Minibinder design against a Nocardioides ABM domain-containing protein

Target sequence: MYQSAGGTVDDQAHDRTDDGDNDDTVATDASGVLYARTWRLQVDAAPDREAIDMMLDLLLPEVAALPGYRGATMLMDRGSHELCATVYWASLEELEASRTRETNAATGAFVIAAGNRMVTGVHDVVFNVPAPAMANRSLGRD

Starting binder, 65 residues: GLDVEAVLREIASFSERRKRNVIQLAEMIDAFPGVSPAEKARRQRRLIAFFKRRHEREQRRARAA

Here is the predicted structure of the unmutated complex.
């Protein structure tokens, strides 16, 4: 009966660990803290592609040019068609400094989408974890 | 500066609400602080064209009813 002490093989720990590596590199390695302002728009009908392209092309650049901008998303609820635009910032100070331009852009989007009600809020981003596409890529996908 | 009267002539057939919305957005674009006058004008023309296409679609639907 052998008992090679096997024990030791543990290695690996590399730090890929689940946490050891933590914040490395993902595109949102927002290891820095992020903050967000949201705009929820109730609309009479789902905006078509042309309306969405106008929001992207005419309005978003003015917000995106400000210091601290860290991205934006727009979601539409599949059942109600409510739109939720979120703009991300690197600090609260930059988020507050952007207020006038974000408000102008949101008002423009509200008009372009023919909205009937708009609500805004400010948030800490509690976490933002991208999909692990980089891990897949390291397996030789491309 | 935005030439408001020229825009209002171009959209004279719009409802009053839509005229106000177009002018509000055109004035907002005119006030963008880091944008050249030429780029402001291009954005304003695109905005007006968007609302004209939408207005025309609504008019066609009204005639077909």
């Amino acid at each position: 009966m052998y008992q090679s002490a096997g024990g030791t093989v543990d290695d690996q720990a590399h730090d890929r660990t689940d946490d050891g590596d933590n914040d490395d590199t993902v595109a949102t390695d927002a290891s820095g803290v992020l903050y967000a302002r949201t705009w929820r728009l109730q609309v009479d009908a789902a905006p078509d592609r042309e309306a969405i392209d106008m929001m992207l092309d005419l309005l978003l650049p003015e917000v995106a040019a400000l210091p601290g901008y860290r991205g934006a998303t727009m979601l539409m609820d599949r059942g109600s068609h409510e739109l939720c635009a979120t703009v991300y910032w690197a600090s609260l100070e930059e988020l507050e400094a952007s207020r006038t331009r974000e408000t102008n852009a949101a008002t423009g989007a509200f008009v372009i989408a023919a909205g009937n009600r708009m609500v805004t809020g400010v948030h800490d981003v509690v976490f933002n974890v991208p999909a692990p596409a980089m891990a897949n890529r390291s397996l030789g996908r491309d | 500066g935005l030439d408001v009267e020229a825009v209002l002539r171009e959209i004279a057939s719009f409802s009053e609400r839509r005229k106000r919305n177009v002018i509000q957005l055109a004035e907002m674009i005119d006030a963008f602080p880091g944008v050249s006058p030429a780029e402001k004008a291009r954005r304003q023309r695109r905005l007006i064209a968007f609302f004209k296409r939408r207005h025309e679609r609504e008019q066609r639907r009204a005639r077909a009813a």

All structures and outcomes here were computed, and none was verified by experiment.

Step 1. Arg17Ser replaced a residue in the binder's helix 2 that only grazed the target's Gly115. With this mutation, the complex was predicted to be about as tight as before. Ser17 made no lasting contact, suggesting that the arginine had contributed little. The starting design was kept.

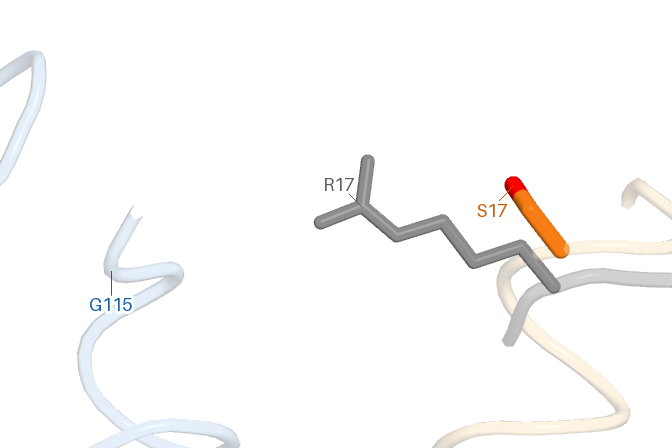
Arg17Ser near target Gly115, with the old side chain in gray, the new one in orange and target residues in blue. Dashes in these pictures mark polar contacts in a single prediction; the discussion ignores those that don't recur across predictions.

Step 2. Phe50Leu changed a helix 3 residue whose ring lay against the target's Glu50, Ala51, Met54 and Ile112. Computationally, the mutant bound far less well than the starting design and was dropped. It could not be placed reliably on the target. Leucine is also hydrophobic, but probably lacked the breadth to cover this patch.

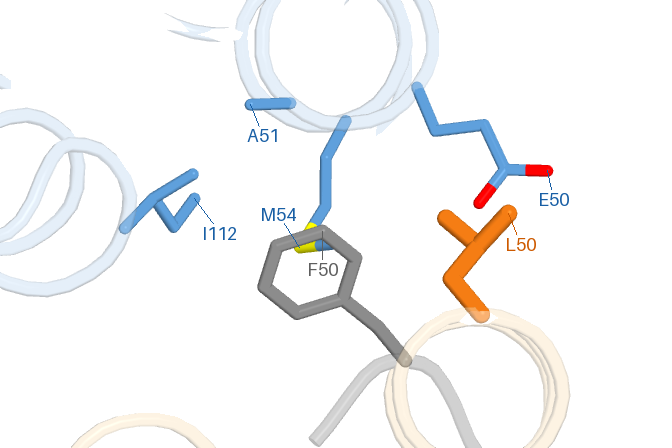
Phe50Leu with target Glu50, Ala51, Met54 and Ile112.

Step 3. Phe50Thr replaced the same ring with a small polar side chain. This mutant was expected to bind much less avidly than the starting design and was discarded. Again no dependable binding mode emerged, consistent with a need for a large, flat side chain here.

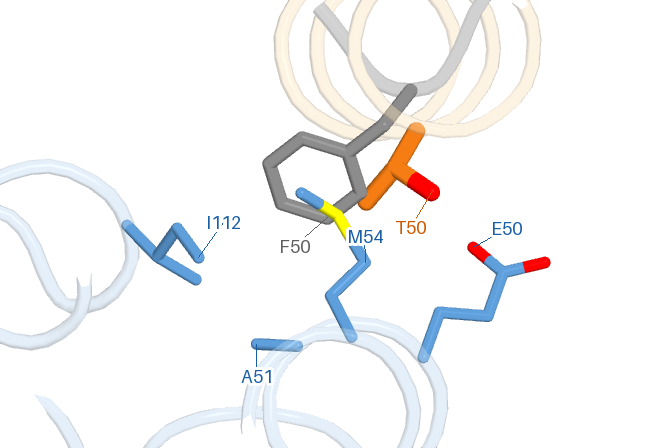
Phe50Thr with target Glu50, Ala51, Met54 and Ile112.

Step 4. Phe32Tyr added a hydroxyl to a ring in a binder loop that rested on the target's Glu62. The mutant's modelled interaction roughly matched that of the starting design, which was retained. Tyr32 still lay against Glu62, and its hydroxyl apparently found no partner on the target.

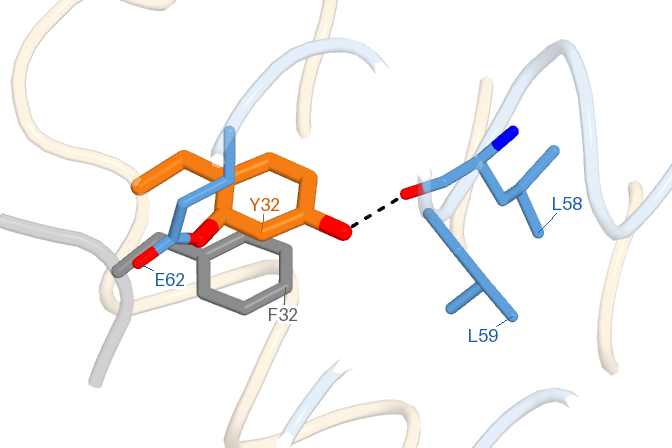
Phe32Tyr with target Leu58, Leu59 and Glu62.

Step 5. Phe51Val shortened a helix 3 side chain that touched the target's Val111. The predicted outcome was a loss of binding, and the mutation was not kept. Val51 had no stable contact, probably because it could not reach that hydrophobic surface. The binder's Arg54 also traded its salt bridge with target Asp48 for a hydrogen bond to the Ile112 backbone, but the same exchange had been harmless in step 1.

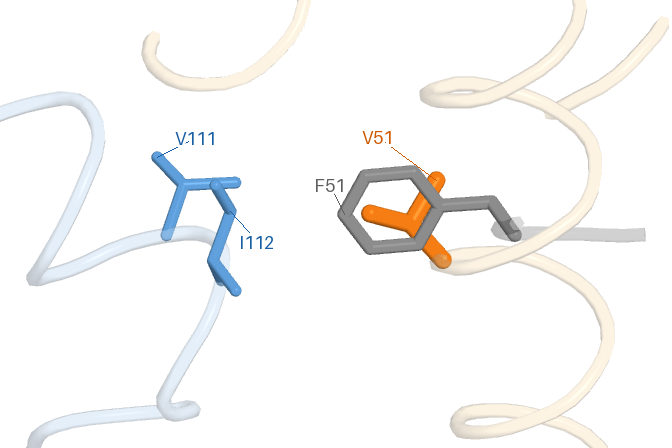
Phe51Val with target Val111 and Ile112.

Step 6. Arg43Lys changed a helix 3 residue that leaned on the target's Leu58 and formed a salt bridge with its Glu62. When it was introduced, the modelled complex was tighter, and this became the best design so far. Lys43 kept the Leu58 contact and hydrogen-bonded to the backbone of target Asp57. That bond may have outweighed the loss of the Glu62 bridge and of a contact between binder Leu47 and target Met54.

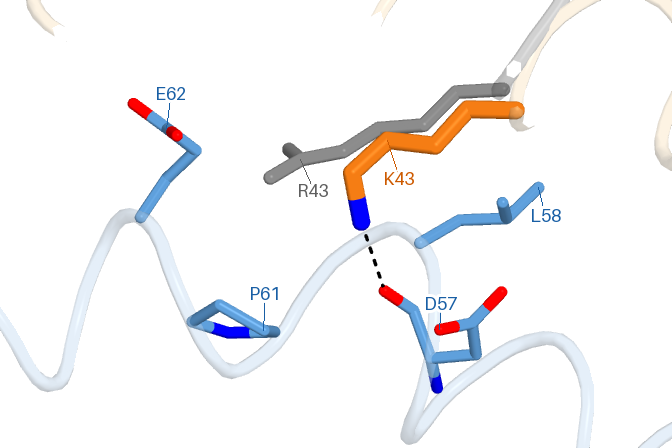
Arg43Lys with target Asp57, Leu58, Pro61 and Glu62.

Step 7. Lys43Gln, Leu47Ile, Phe51Met and Arg57Leu were made together in helix 3. On the target, Lys43 had engaged Asp57 and Leu58, Leu47 had touched Leu58, Phe51 had touched Val111, and Arg57 had skimmed Asp48 and Glu50. The variant's computed binding compared unfavorably with the best design so far, and it was set aside. The Leu58 and Val111 contacts survived, but Gln43 lacked the backbone hydrogen bond and Leu57 made no lasting contact. The missing bond was a plausible cause, though it was not isolated.

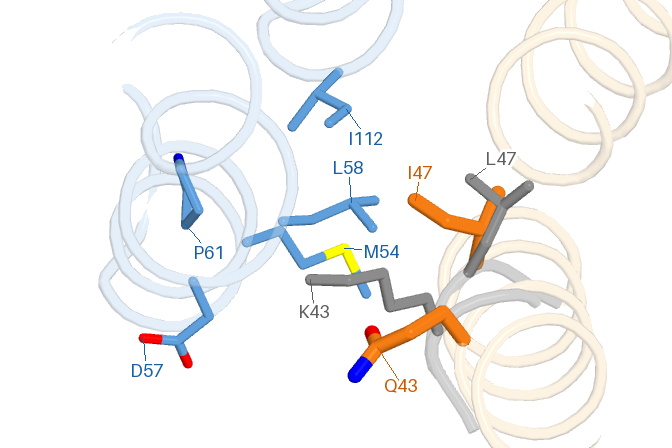
Lys43Gln and Leu47Ile with target Met54, Asp57, Leu58, Pro61 and Ile112.

Step 8. Phe32Trp, Arg46Asp, Phe50Glu and Arg53Lys were combined. Phe32 had rested on target Glu62 and Phe50 on the patch around Met54, while Arg46 and Arg53 had formed salt bridges with target Asp57 and Glu50, respectively. The mutant was expected to bind far less avidly than the best design so far and was dropped. No reliable complex was obtained. Two new negative charges facing an acidic surface and the loss of the Phe50 ring could each have contributed.

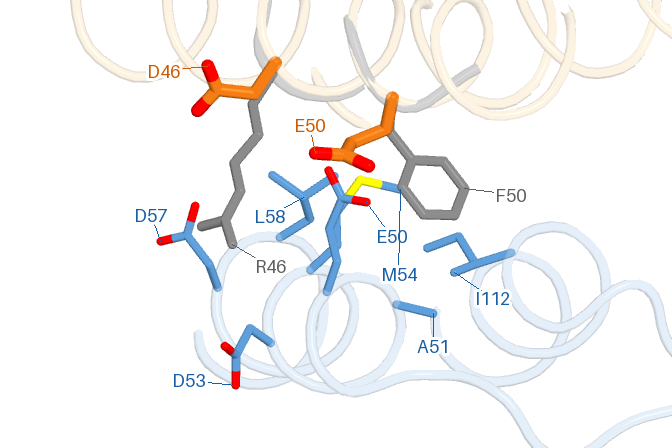
Phe50Glu and Arg46Asp, overlaid on the earlier design's pose, with target Glu50, Ala51, Asp53, Met54, Asp57, Leu58 and Ile112.

Step 9. Leu25Ile, Pro33Phe, Lys43Glu and Arg53Leu were introduced together. On the target, Leu25 had covered Gly108 and Val111, Pro33 had brushed Glu62 and Arg101, Lys43 had engaged Asp57 and Leu58, and Arg53 had paired with Glu50. The predicted interaction was much weaker than that of the best design so far, and none was kept. The binder's placement became uncertain. Repulsion between Glu43 and target Asp57 was one possible cause among several.

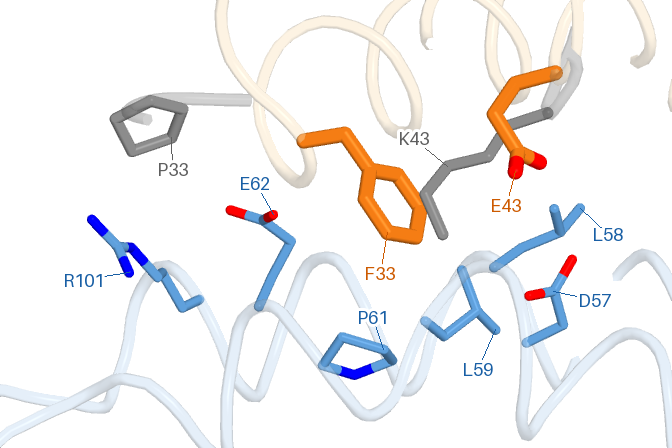
Pro33Phe and Lys43Glu, overlaid on the earlier design's pose, with target Asp57, Leu58, Leu59, Pro61, Glu62 and Arg101.

Step 10. Phe50Tyr added a hydroxyl to the ring lying on the target's Glu50, Ala51, Met54 and Ile112. The computed outcome was a loss of binding, so Phe50 stayed. Tyr50 held these contacts except Ile112, which the binder's Phe51 picked up, and binder Leu47 left target Leu58. The hydroxyl may have shifted the packing unfavorably in this background.

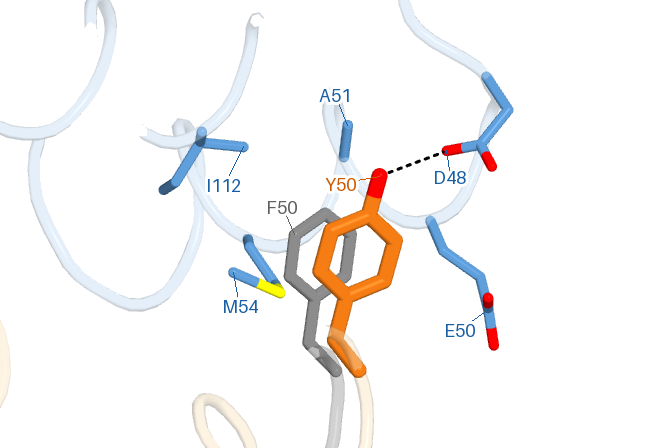
Phe50Tyr with target Asp48, Glu50, Ala51, Met54 and Ile112.

Step 11. Phe32Tyr again altered the ring resting on target Glu62, now in a binder carrying Lys43. With it, the complex was predicted to be tighter, and this became the best design so far. Tyr32 kept its Glu62 contact and added a hydrogen bond to the backbone of target Leu58. The contrast with step 4 suggested that replacing Arg43, which touched the same target residues, had made this bond possible.

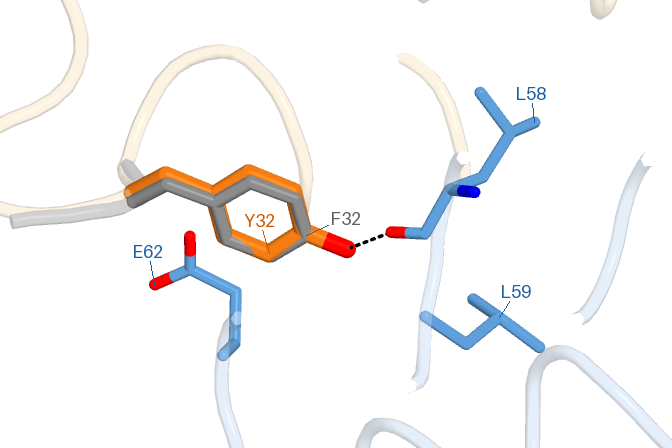
Phe32Tyr with target Leu58, Leu59 and Glu62.

Step 12. Tyr32Trp enlarged the ring that touched target Glu62 and hydrogen-bonded to the Leu58 backbone. Computationally, this binder bound far less well than the best design so far and was not kept. Trp32 spread over target Leu58, Leu59 and Glu62 but lost the hydrogen bond, and binder Lys43 switched its salt bridge from target Asp57 to Glu62. The extra bulk seemed to disturb the polar contacts.

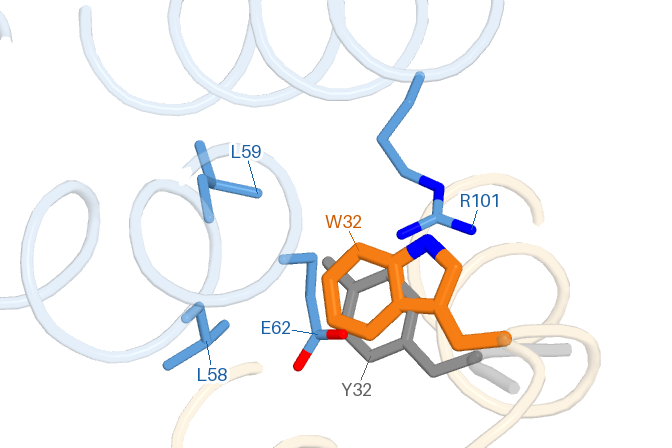
Tyr32Trp with target Leu58, Leu59, Glu62 and Arg101.

Step 13. Lys43Ser removed a side chain that lay along target Leu58 and held Asp57 through a salt bridge and a backbone hydrogen bond. The mutant was expected to bind much less avidly than the best design so far and was discarded. It had no well-defined position on the target. Serine probably offered neither the reach nor the charge this site needed.

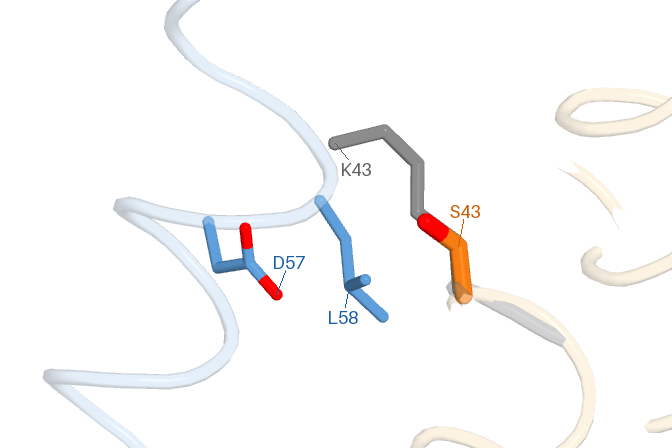
Lys43Ser, overlaid on the earlier design's pose, with target Asp57 and Leu58.

Step 14. Asn21Met changed a helix 2 residue that touched the target's Val111. The modelled interaction was far weaker than that of the best design so far, and Asn21 was retained. Met21 still touched Val111, and the contacts did not account for the loss.

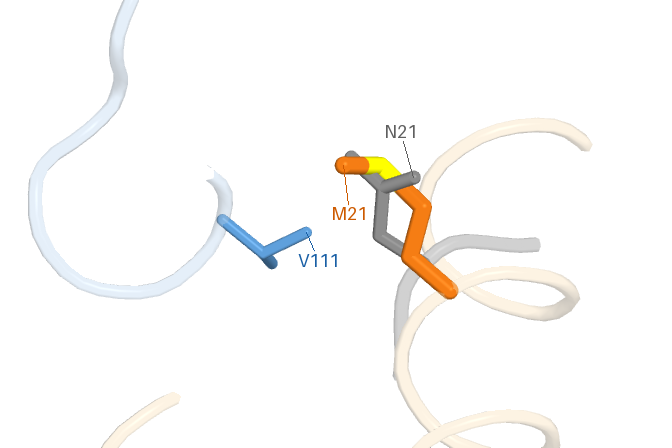
Asn21Met with target Val111.

Step 15. Leu25Val, Arg46Lys, Phe50Tyr and Arg54Lys were combined. On the target, Leu25 had covered Gly108 and Val111, Arg46 had touched Met54 and paired with Asp57, Phe50 had occupied its usual patch, and Arg54 had paired with Asp48. The predicted outcome was a gain in binding, making this the best design so far. Lys46 formed salt bridges with both Asp53 and Asp57 while lying against Met54 and Leu58. Val25 kept only Val111, Tyr50 gave up Ile112, and Lys54 merely skimmed Ile112 and Ala114. The added Asp53 bridge may have helped, but no single mutation could be credited, and Phe50Tyr alone had been unfavorable in step 10.

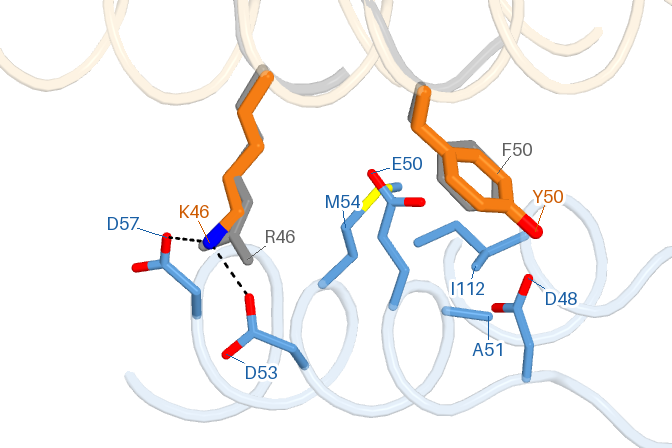
Phe50Tyr and Arg46Lys with target Asp48, Glu50, Ala51, Asp53, Met54, Asp57 and Ile112.

Step 16. Lys43Arg, Tyr50Phe, Lys54Asn and Arg57Tyr were made together. On the target, Lys43 had held Asp57 and Leu58, Tyr50 had covered Glu50, Ala51 and Met54, Lys54 had grazed Ile112 and Ala114, and Arg57 had paired with Asp48. With these mutations, the modelled complex was much weaker, and they were dropped. Phe50 regained Ile112, but Arg43 turned from Asp57 to Glu62, and neither Asn54 nor Tyr57 made lasting contact. The binder's Tyr32 also lost its hydrogen bond, and Lys46 its Asp53 bridge. These polar losses together probably outweighed the restored packing.

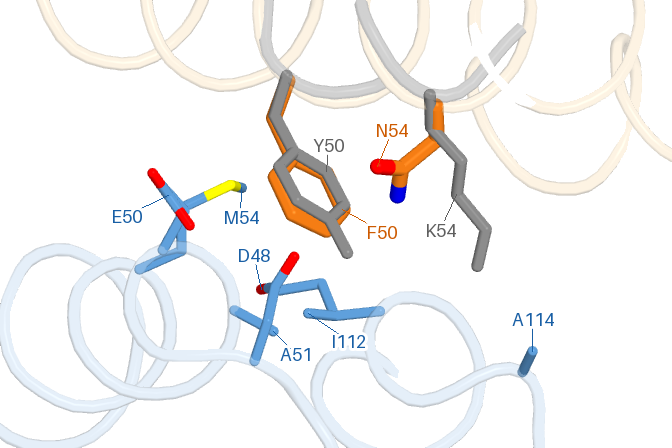
Tyr50Phe and Lys54Asn with target Asp48, Glu50, Ala51, Met54, Ile112 and Ala114.

Step 17. Tyr32Gln replaced the ring that rested on target Glu62 and hydrogen-bonded to the Leu58 backbone. The mutant's computed binding compared very unfavorably with the best design so far, and Tyr32 stayed. Gln32 preserved both contacts, but binder Lys43 left target Asp57 for Glu62, and Lys46 lost its Asp53 bridge. The hydrogen bond alone was apparently insufficient, and the tyrosine ring may also have helped to position Lys43.

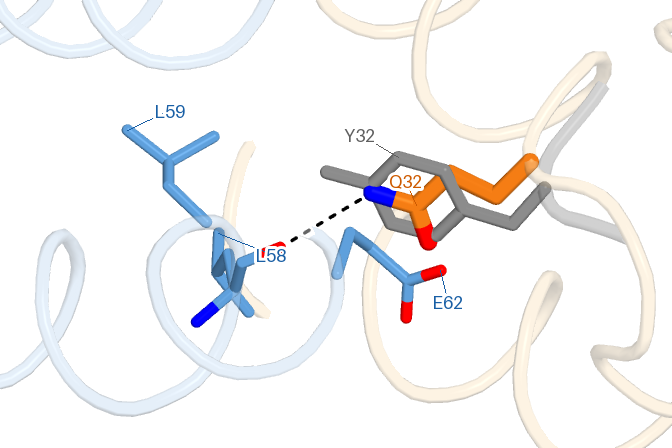
Tyr32Gln with target Leu58, Leu59 and Glu62.

Step 18. Lys43Pro replaced the lysine that engaged target Asp57 and Leu58. This mutant was expected to bind far less avidly than the best design so far and was not kept. No trustworthy complex was found. Proline removed the charge and reach of lysine and may also have distorted helix 3.

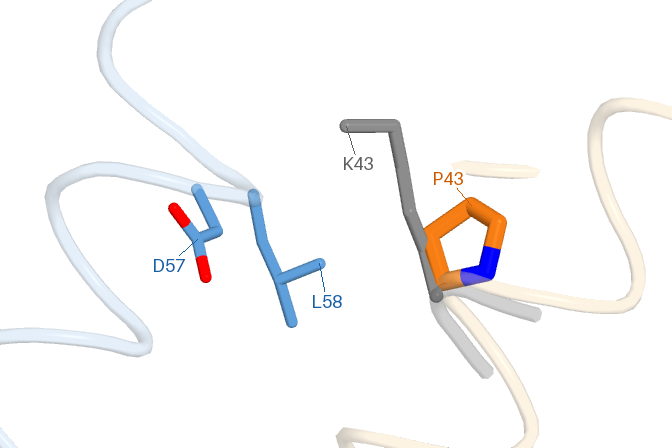
Lys43Pro, overlaid on the earlier design's pose, with target Asp57 and Leu58.

The best design overall came from step 15 and carried Leu25Val, Phe32Tyr, Arg43Lys, Arg46Lys, Phe50Tyr and Arg54Lys. It was predicted to bind far better than the starting design, with a confidently modelled interface.

Final sequence: GLDVEAVLREIASFSERRKRNVIQVAEMIDAYPGVSPAEKARKQRKLIAYFKRKHEREQRRARAA

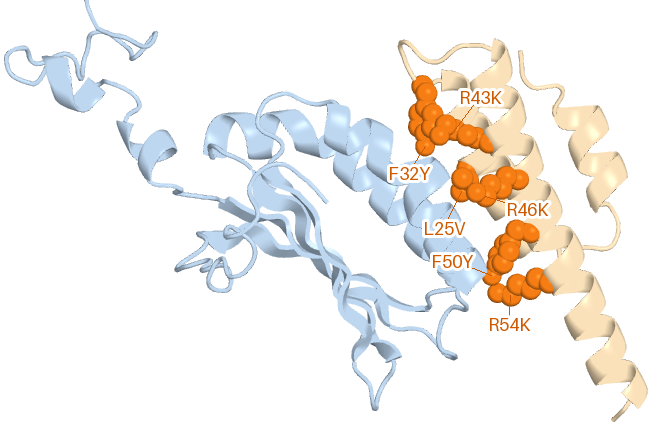
The final complex, with the target in pale blue, the binder in pale orange and side chains that differ from the start as orange spheres.

Overall, the predictions favored a binder that covered the target's hydrophobic residues and met the surrounding acids with long, positively charged side chains. Binder position 43 did best as lysine, engaging target Asp57 and Leu58. Alongside it, position 32 did best as tyrosine, hydrogen-bonded to the Leu58 backbone. Position 50 needed an aromatic ring over target Glu50, Ala51 and Met54, with phenylalanine preferred in a direct comparison and tyrosine accepted among other changes. Phenylalanine at 51 and asparagine at 21 suited target Val111. The binder's Arg42, Lys46, Arg53 and Arg57 supplied further salt bridges to the target's Asp48, Glu50, Asp53 and Asp57, though their separate contributions were not established.

The predictions disfavored leucine or threonine at binder position 50, valine at 51, serine or proline at 43, tryptophan or glutamine at 32, and methionine at 21. Acidic residues at 43, 46 and 50 also looked unsuitable, although they were tried only in combinations.